# Side-chain replacements in a minibinder against a Rathayibacter phosphoribosyltransferase domain-containing protein

The surface that the binder covers on this Rathayibacter phosphoribosyltransferase domain-containing protein centres on a helix bearing arginine, alanine and leucine side chains. It extends into the loop that follows the helix and across to a strand carrying a tryptophan, so that nonpolar patches lie close to charged groups.

The target sequence is: MSDPHDLRRRLVRAHGDSRDRTDGYASADVTGWWRDPGLLAALGPGLSALFADEEVTVVLGPQTRGTPLAALVALHRGAGLVEARKASAPVEDGVDWWESALPRDYRDDPIHFRVRRAVLAPGDRVLLVDDWIETGTQAAACRRLVALAGAEWVGAAVVVDGLEDDARRSDLRVRSLLRDAEL

The starting design, a minibinder of 90 residues, is: MKYKSKDGEVEVDIDENNIVTLKVKFDGEKPKTVKLKGDLEKIEKLVKEGYAVEPIRAEDFTIAFVYEDDKLQAYIVPENGGQLKVVALR

Predicted starting complex, target first:
């Protein structure tokens, strides 16, 4: 439906306009993409098209900024929506959840991602959807949840790919509307 | 072949018949031992190529495999709660 070049141009323009209004202070501020109803309406189909060659049964959105985009993609694909919930502490009753911690490297506050075990099953084909990927650690944590559930990891559809590592991009099967350098 | 997690709480031994013995230590509990059969070379190849691999469902643990950081990783989740443990296998 939408011209992919048109969507990319509009996203870049809206990001630039947002930065101008904030004097460039909030370079990662993407609220202009959500506020524009035309852009918001185009994001679901646009992100979905990145994996048009793949069957998708579940769209997974990491909390919090991934969830709205995941809903748009899930609605467009006729797929289910699952949220990877984020917490600062491990789940107390772990039998109902798959849980994956971000590696504790250089931070004092580990982050846990989790999904209820009942919402993913073998035979599911899961597409992660998020607005921005930088290190890939959150996407990797989500892939671990999918693996624990016995489901298939289709890949990650993101608006902006800021990964520096091509190997990680390939391993996570990341496809994007924009690269970081385009903004 | 023997593997150990960075925190020392998971040890994996694989014999010549592809029998995998995992010894997993959870906080405040005695180590638990699980034995299973798995051809890790085949699992690595499948996971590396993007195929889904059925997790190993033992009585006390579920074990899933992910190819990450140029290594096959085993992610071990206790069925009665507790923290996920990770061990690099290669």

All structures and changes in binding described here come from computation, and none has been measured. Each trial alters the running best, initially the starting design, and is compared with it.

## Trial 1: V66Y

The replacement V66Y gives a poorer predicted binder than the starting design. Val66, in the binder's fifth strand, rests against the target's Arg144, whereas the tyrosine variant cannot be placed on the target with confidence. A large aromatic ring may be hard to fit where a compact valine meets the helix.

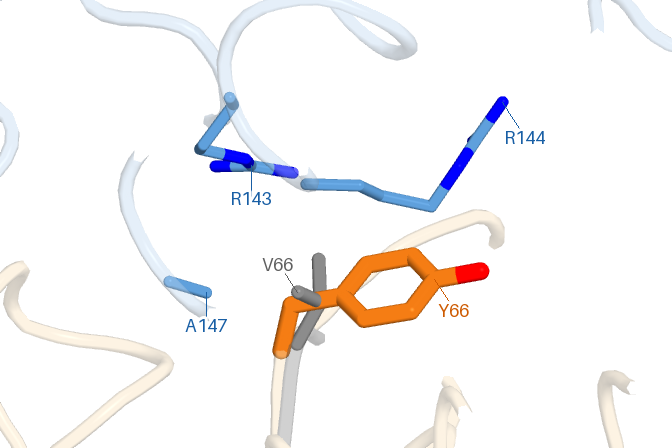
The V66Y site, with the old side chain in gray, the new one in orange and the target's Arg143, Arg144 and Ala147 in blue. Here and below, any dashes link polar atoms that lie close in one sampled model; the text goes by what most predictions agree on, which may be fewer bonds.

## Trial 2: V66Q

With V66Q, the design is again a poorer predicted binder. No reliable arrangement of the complex emerges to show what replaces the valine's contact with the target's Arg144. Glutamine and tyrosine are both longer and more polar than valine, which suggests that a short, nonpolar side chain suits this position. Val66 stays.

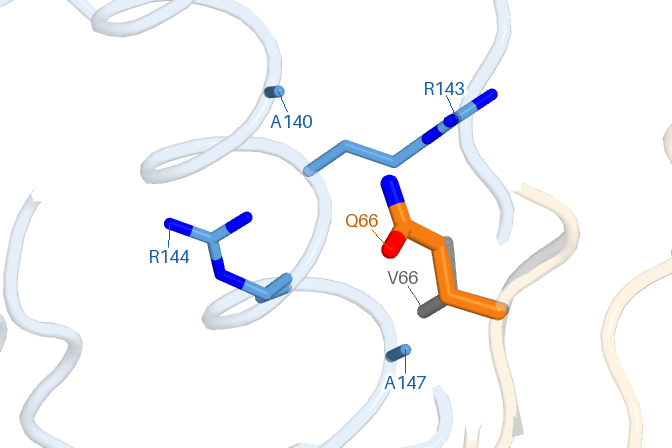
The V66Q variant laid onto the earlier design's pose, beside the target's Ala140, Arg143, Arg144 and Ala147.

## Trial 3: G81S

G81S yields a comparable predicted binder and is not carried forward. Gly81 lies in a binder loop and only grazes the target's Gly94, while serine makes no consistent contact with the target. The added hydroxyl group appears to have little to gain or disturb at this edge of the interface.

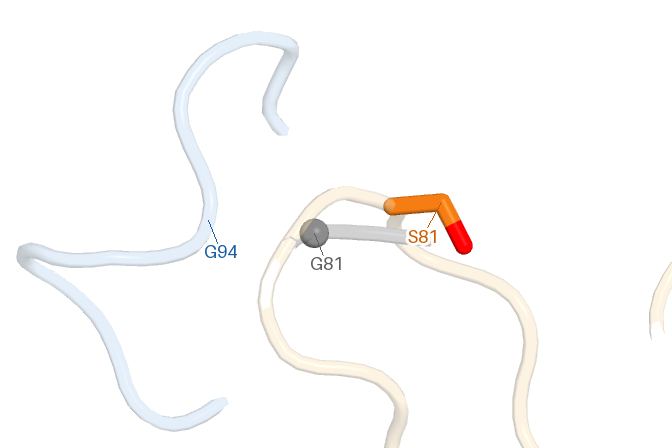
The G81S site, shown with the target's Gly94.

## Trial 4: E79L

The E79L variant is a poorer predicted binder than the running best. Glu79, in a binder loop, forms a salt bridge with the target's Arg117; with leucine, the binding geometry becomes uncertain. Leucine is of broadly similar size but has no charge to offer the arginine, so the missing ion pair is a plausible cause. Glu79 is retained.

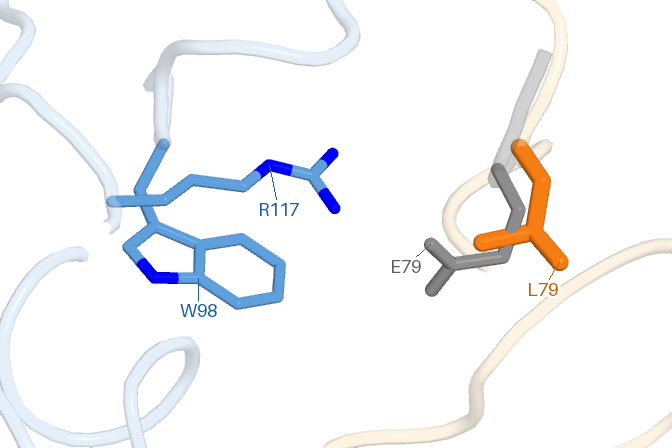
The E79L site, with the target's Trp98 and Arg117.

## Trial 5: E68W

A poorer predicted binder results from E68W, and the replacement is set aside. Glu68, in the binder's fifth strand, pairs its negative charge with the target's Arg144, but the tryptophan variant has no well-defined position on the target. Although an indole ring can stack against arginine, any such benefit is probably outweighed here by the lost charge or the added bulk.

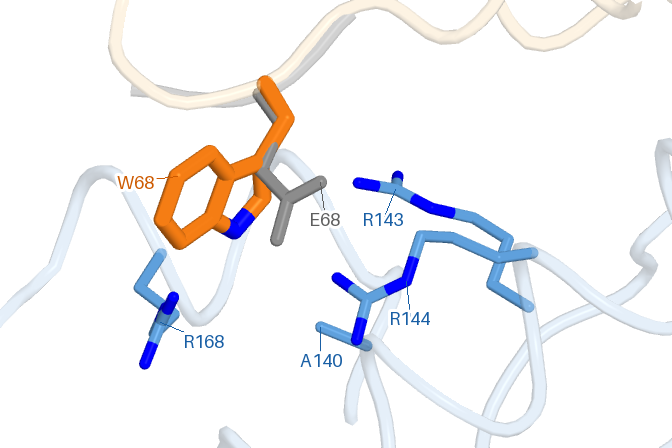
The E68W variant superimposed on the earlier design's pose, with the target's Ala140, Arg143, Arg144 and Arg168.

## Trial 6: A64T

A64T makes the design a poorer predicted binder. From the fifth strand, the methyl group of the binder's Ala64 sits against the target's Ala147 and Leu148. The threonine variant gives no dependable model of the complex. Threonine is generally comfortable in strands, so the likelier difficulty is that its branched, partly polar side chain crowds a close nonpolar contact. Alanine is kept.

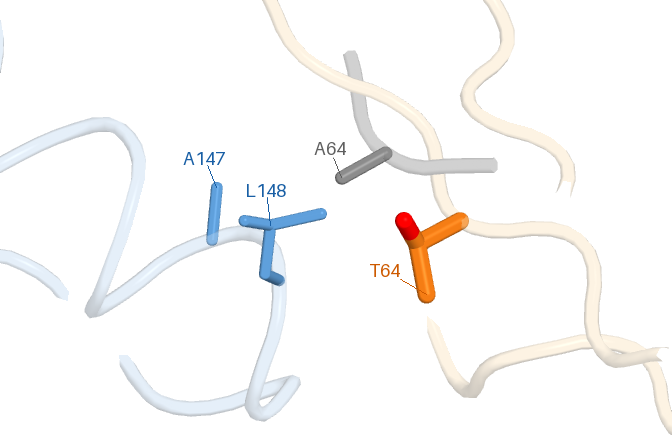
The A64T site, alongside the target's Ala147 and Leu148.

## Trial 7: R57W

Compared with the running best, R57W is a poorer predicted binder. Arg57 reaches from a binder loop to form a hydrogen bond with the backbone of the target's Leu148, and with tryptophan in its place the docking is unresolved. A rigid ring may be unable to present a hydrogen-bond donor where the long, flexible arginine does.

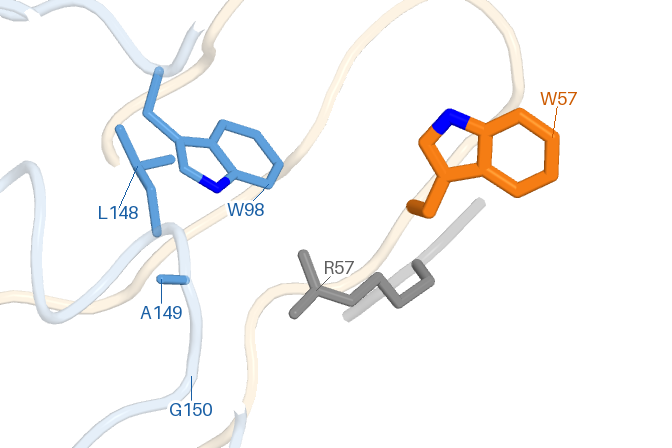
The R57W variant overlaid on the earlier design's pose, with the target's Trp98, Leu148, Ala149 and Gly150.

## Trial 8: R57P

R57P also produces a poorer predicted binder, so Arg57 remains. Proline cannot donate the hydrogen bond that arginine makes to the backbone of the target's Leu148, and this variant too lacks a trustworthy bound model. Proline may additionally constrain the loop, but loss of the arginine's bond would account for both replacements tried here.

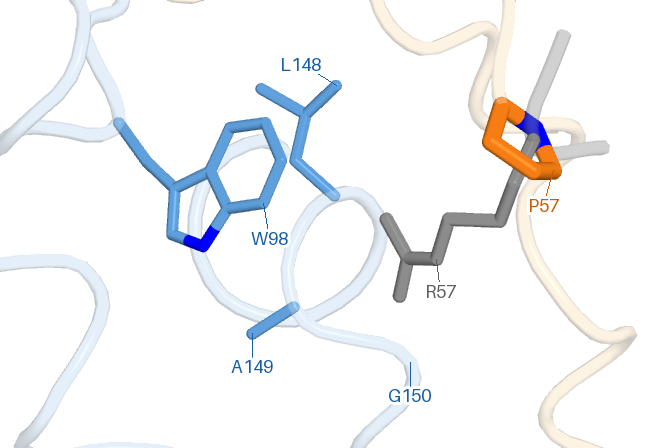
The R57P variant laid onto the earlier design's pose, near the target's Trp98, Leu148, Ala149 and Gly150.

## Trial 9: P55V

The design carrying P55V is a poorer predicted binder. Pro55, in a binder loop, lies against the target's Gly150, while the placement of the valine variant remains in doubt. Proline restricts the backbone and may hold this loop in a shape that fits the target, a role that valine's hydrophobicity would not replace. The starting design is still the running best.

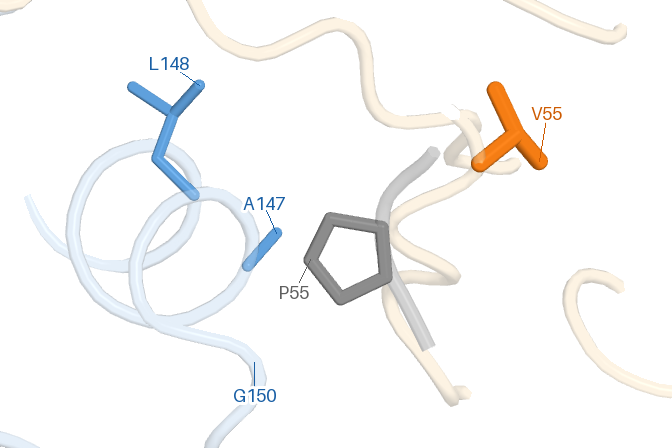
The P55V variant set onto the earlier design's pose, with the target's Ala147, Leu148 and Gly150.

## Trial 10: L84E

The replacement L84E gives a better predicted binder, which becomes the running best. Leu84, in a binder loop, only brushes the target's Glu99 and Ser100. Glutamate instead settles against the target's Ala101 and forms a hydrogen bond with its backbone. A carboxylate is a good acceptor for an exposed backbone amide, and the gain probably comes from exchanging a little-used nonpolar group for a directed polar contact.

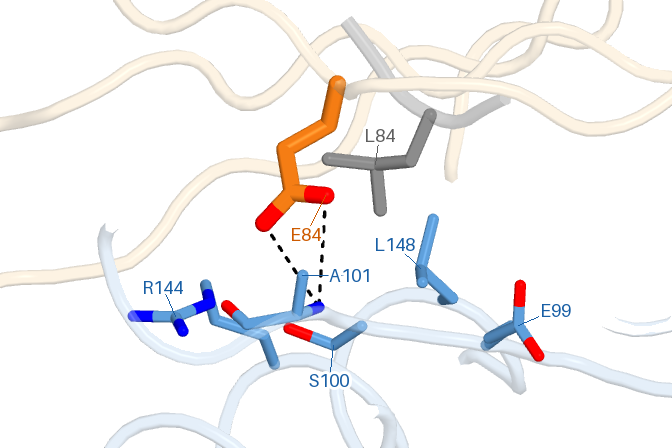
The L84E site, with the target's Glu99, Ser100, Ala101, Arg144 and Leu148.

## Trial 11: D69H

With D69H, the design is neither a better nor a poorer predicted binder, and aspartate is kept. In the running best, the binder's loop residue Asp69 forms a salt bridge with the target's Arg168, and its backbone forms a hydrogen bond with the target's Asp171. Histidine retains only a glancing contact with Arg168, while the backbone of the binder's Val47 gains a hydrogen bond to the target's Arg143. These changes may offset each other, or the original contacts may contribute little.

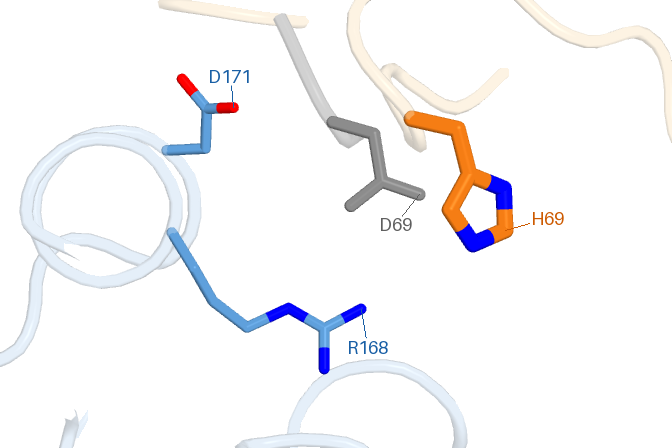
The D69H site, shown with the target's Arg168 and Asp171.

## Trial 12: V77E

The V77E variant is a far poorer predicted binder and is discarded. Val77, in the binder's sixth strand, makes a hydrophobic contact with the target's Leu148; with glutamate, no convincing complex is obtained. Placing a carboxylate against leucine would strip water from the charge without supplying a partner, which could explain the size of the loss.

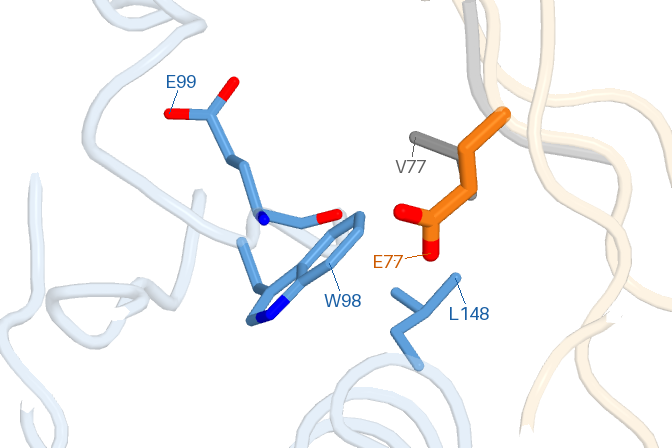
The V77E variant superimposed on the earlier design's pose, with the target's Trp98, Glu99 and Leu148.

## Trial 13: V86Y

V86Y makes the design a far better predicted binder and joins L84E in the running best. Val86, in the binder's seventh strand, has no lasting contact with the target. Tyrosine reaches far enough to lie against the target's Arg104 and Arg144 and to form a hydrogen bond with the latter. Its chemistry suits arginines, offering an aromatic face to their flat, positive groups as well as a polar hydroxyl.

Other contacts shift with it. The binder's Glu68 and Asp69 gain salt bridges to the target's Arg104, and the binder's Gln73 gains a hydrogen bond to the same residue. Meanwhile, Asp69 gives up the target's Arg168, and the binder's Pro55 loses contact with the target's Leu148. The improvement may therefore reflect both the ring's own contacts and the network that forms around Arg104.

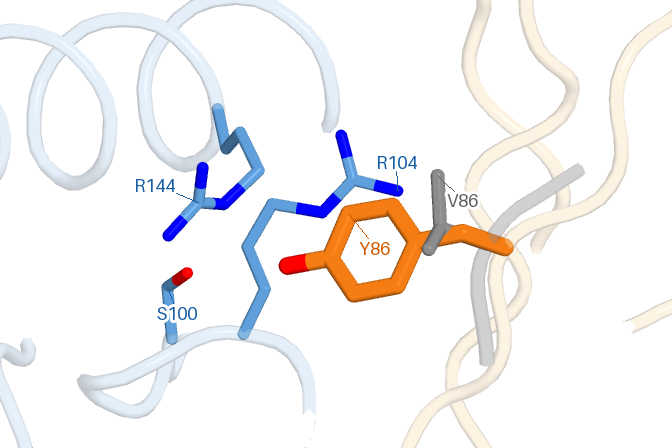
The V86Y site, with the target's Ser100, Arg104 and Arg144.

## Trial 14: G50M

Introducing G50M leaves a poorer predicted binder, so glycine stays. Gly50, in a binder loop, shares a main-chain hydrogen bond with the target's Trp153. Methionine lies against the target's Trp153 and Arg173, but that bond disappears, as does the contact between the binder's Ala52 and the target's Ala151. Glycine seems to allow a close backbone approach that is worth more than the added packing.

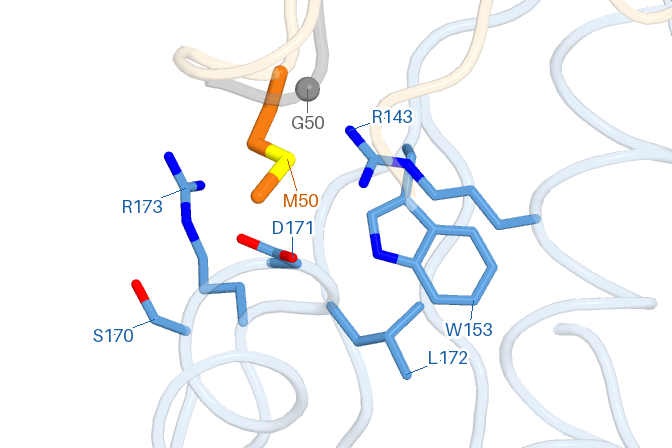
The G50M site, with target residues including Arg143, Trp153, Asp171 and Arg173.

## Trial 15: Y51K

A better predicted binder follows from Y51K, and the replacement is carried forward. Tyr51, in a binder loop, scarcely meets the target's Glu152, whereas lysine forms a salt bridge with it. Lysine also comes near the positive charge of the target's Arg125, and the binder's Ala52 loses its contact with Glu152. The new ion pair apparently outweighs both costs.

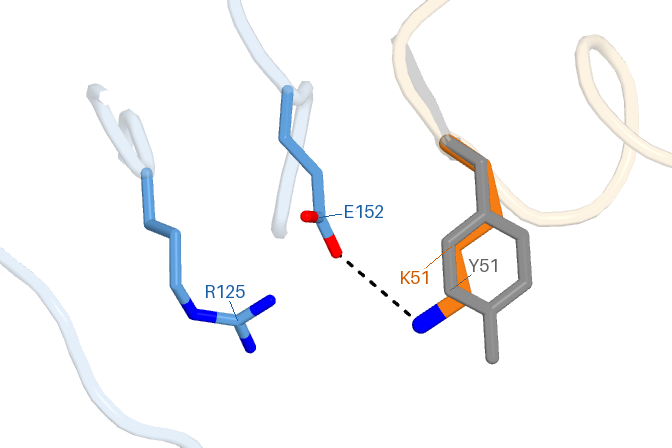
The Y51K site, shown with the target's Arg125 and Glu152.

## Y51K, L84E and V86Y together

The best design overall combines Y51K, L84E and V86Y. It is a far better predicted binder than the starting design, and its interface is modelled with confidence.

Its sequence is: MKYKSKDGEVEVDIDENNIVTLKVKFDGEKPKTVKLKGDLEKIEKLVKEGKAVEPIRAEDFTIAFVYEDDKLQAYIVPENGGQEKYVALR

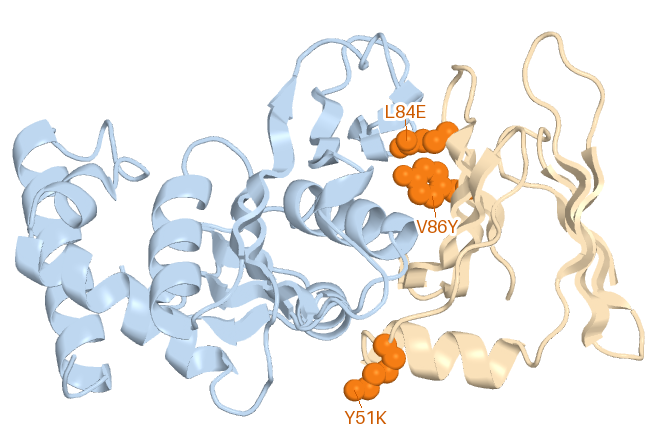
The whole final complex, with the target in pale blue, the binder in pale orange and the side chains altered by Y51K, L84E and V86Y as orange spheres.

The predictions favor a compact, nonpolar centre, in which the binder's Ala64, Val66 and Val77 cover the target helix at Arg144, Ala147 and Leu148. Around it, they favor side chains that complement the target's charges: Glu68 for the target's Arg104 and Arg144, Glu79 for its Arg117, and Lys51 for its Glu152. Tyrosine at binder position 86, which brings the largest predicted gain, engages Arg104 and Arg144 together. The target's backbone is a partner as well, met at Leu148 by the binder's Arg57, at Ala101 by Glu84 and at Trp153 by the main chain of Gly50.

The same predictions argue against larger, more polar side chains at binder positions 64 and 66, and most strongly against a negative charge at 77. They also disfavor trading Arg57, Glu68 or Glu79 for nonpolar residues, and they favor keeping Gly50 and Pro55 where the binder runs along the target's loop.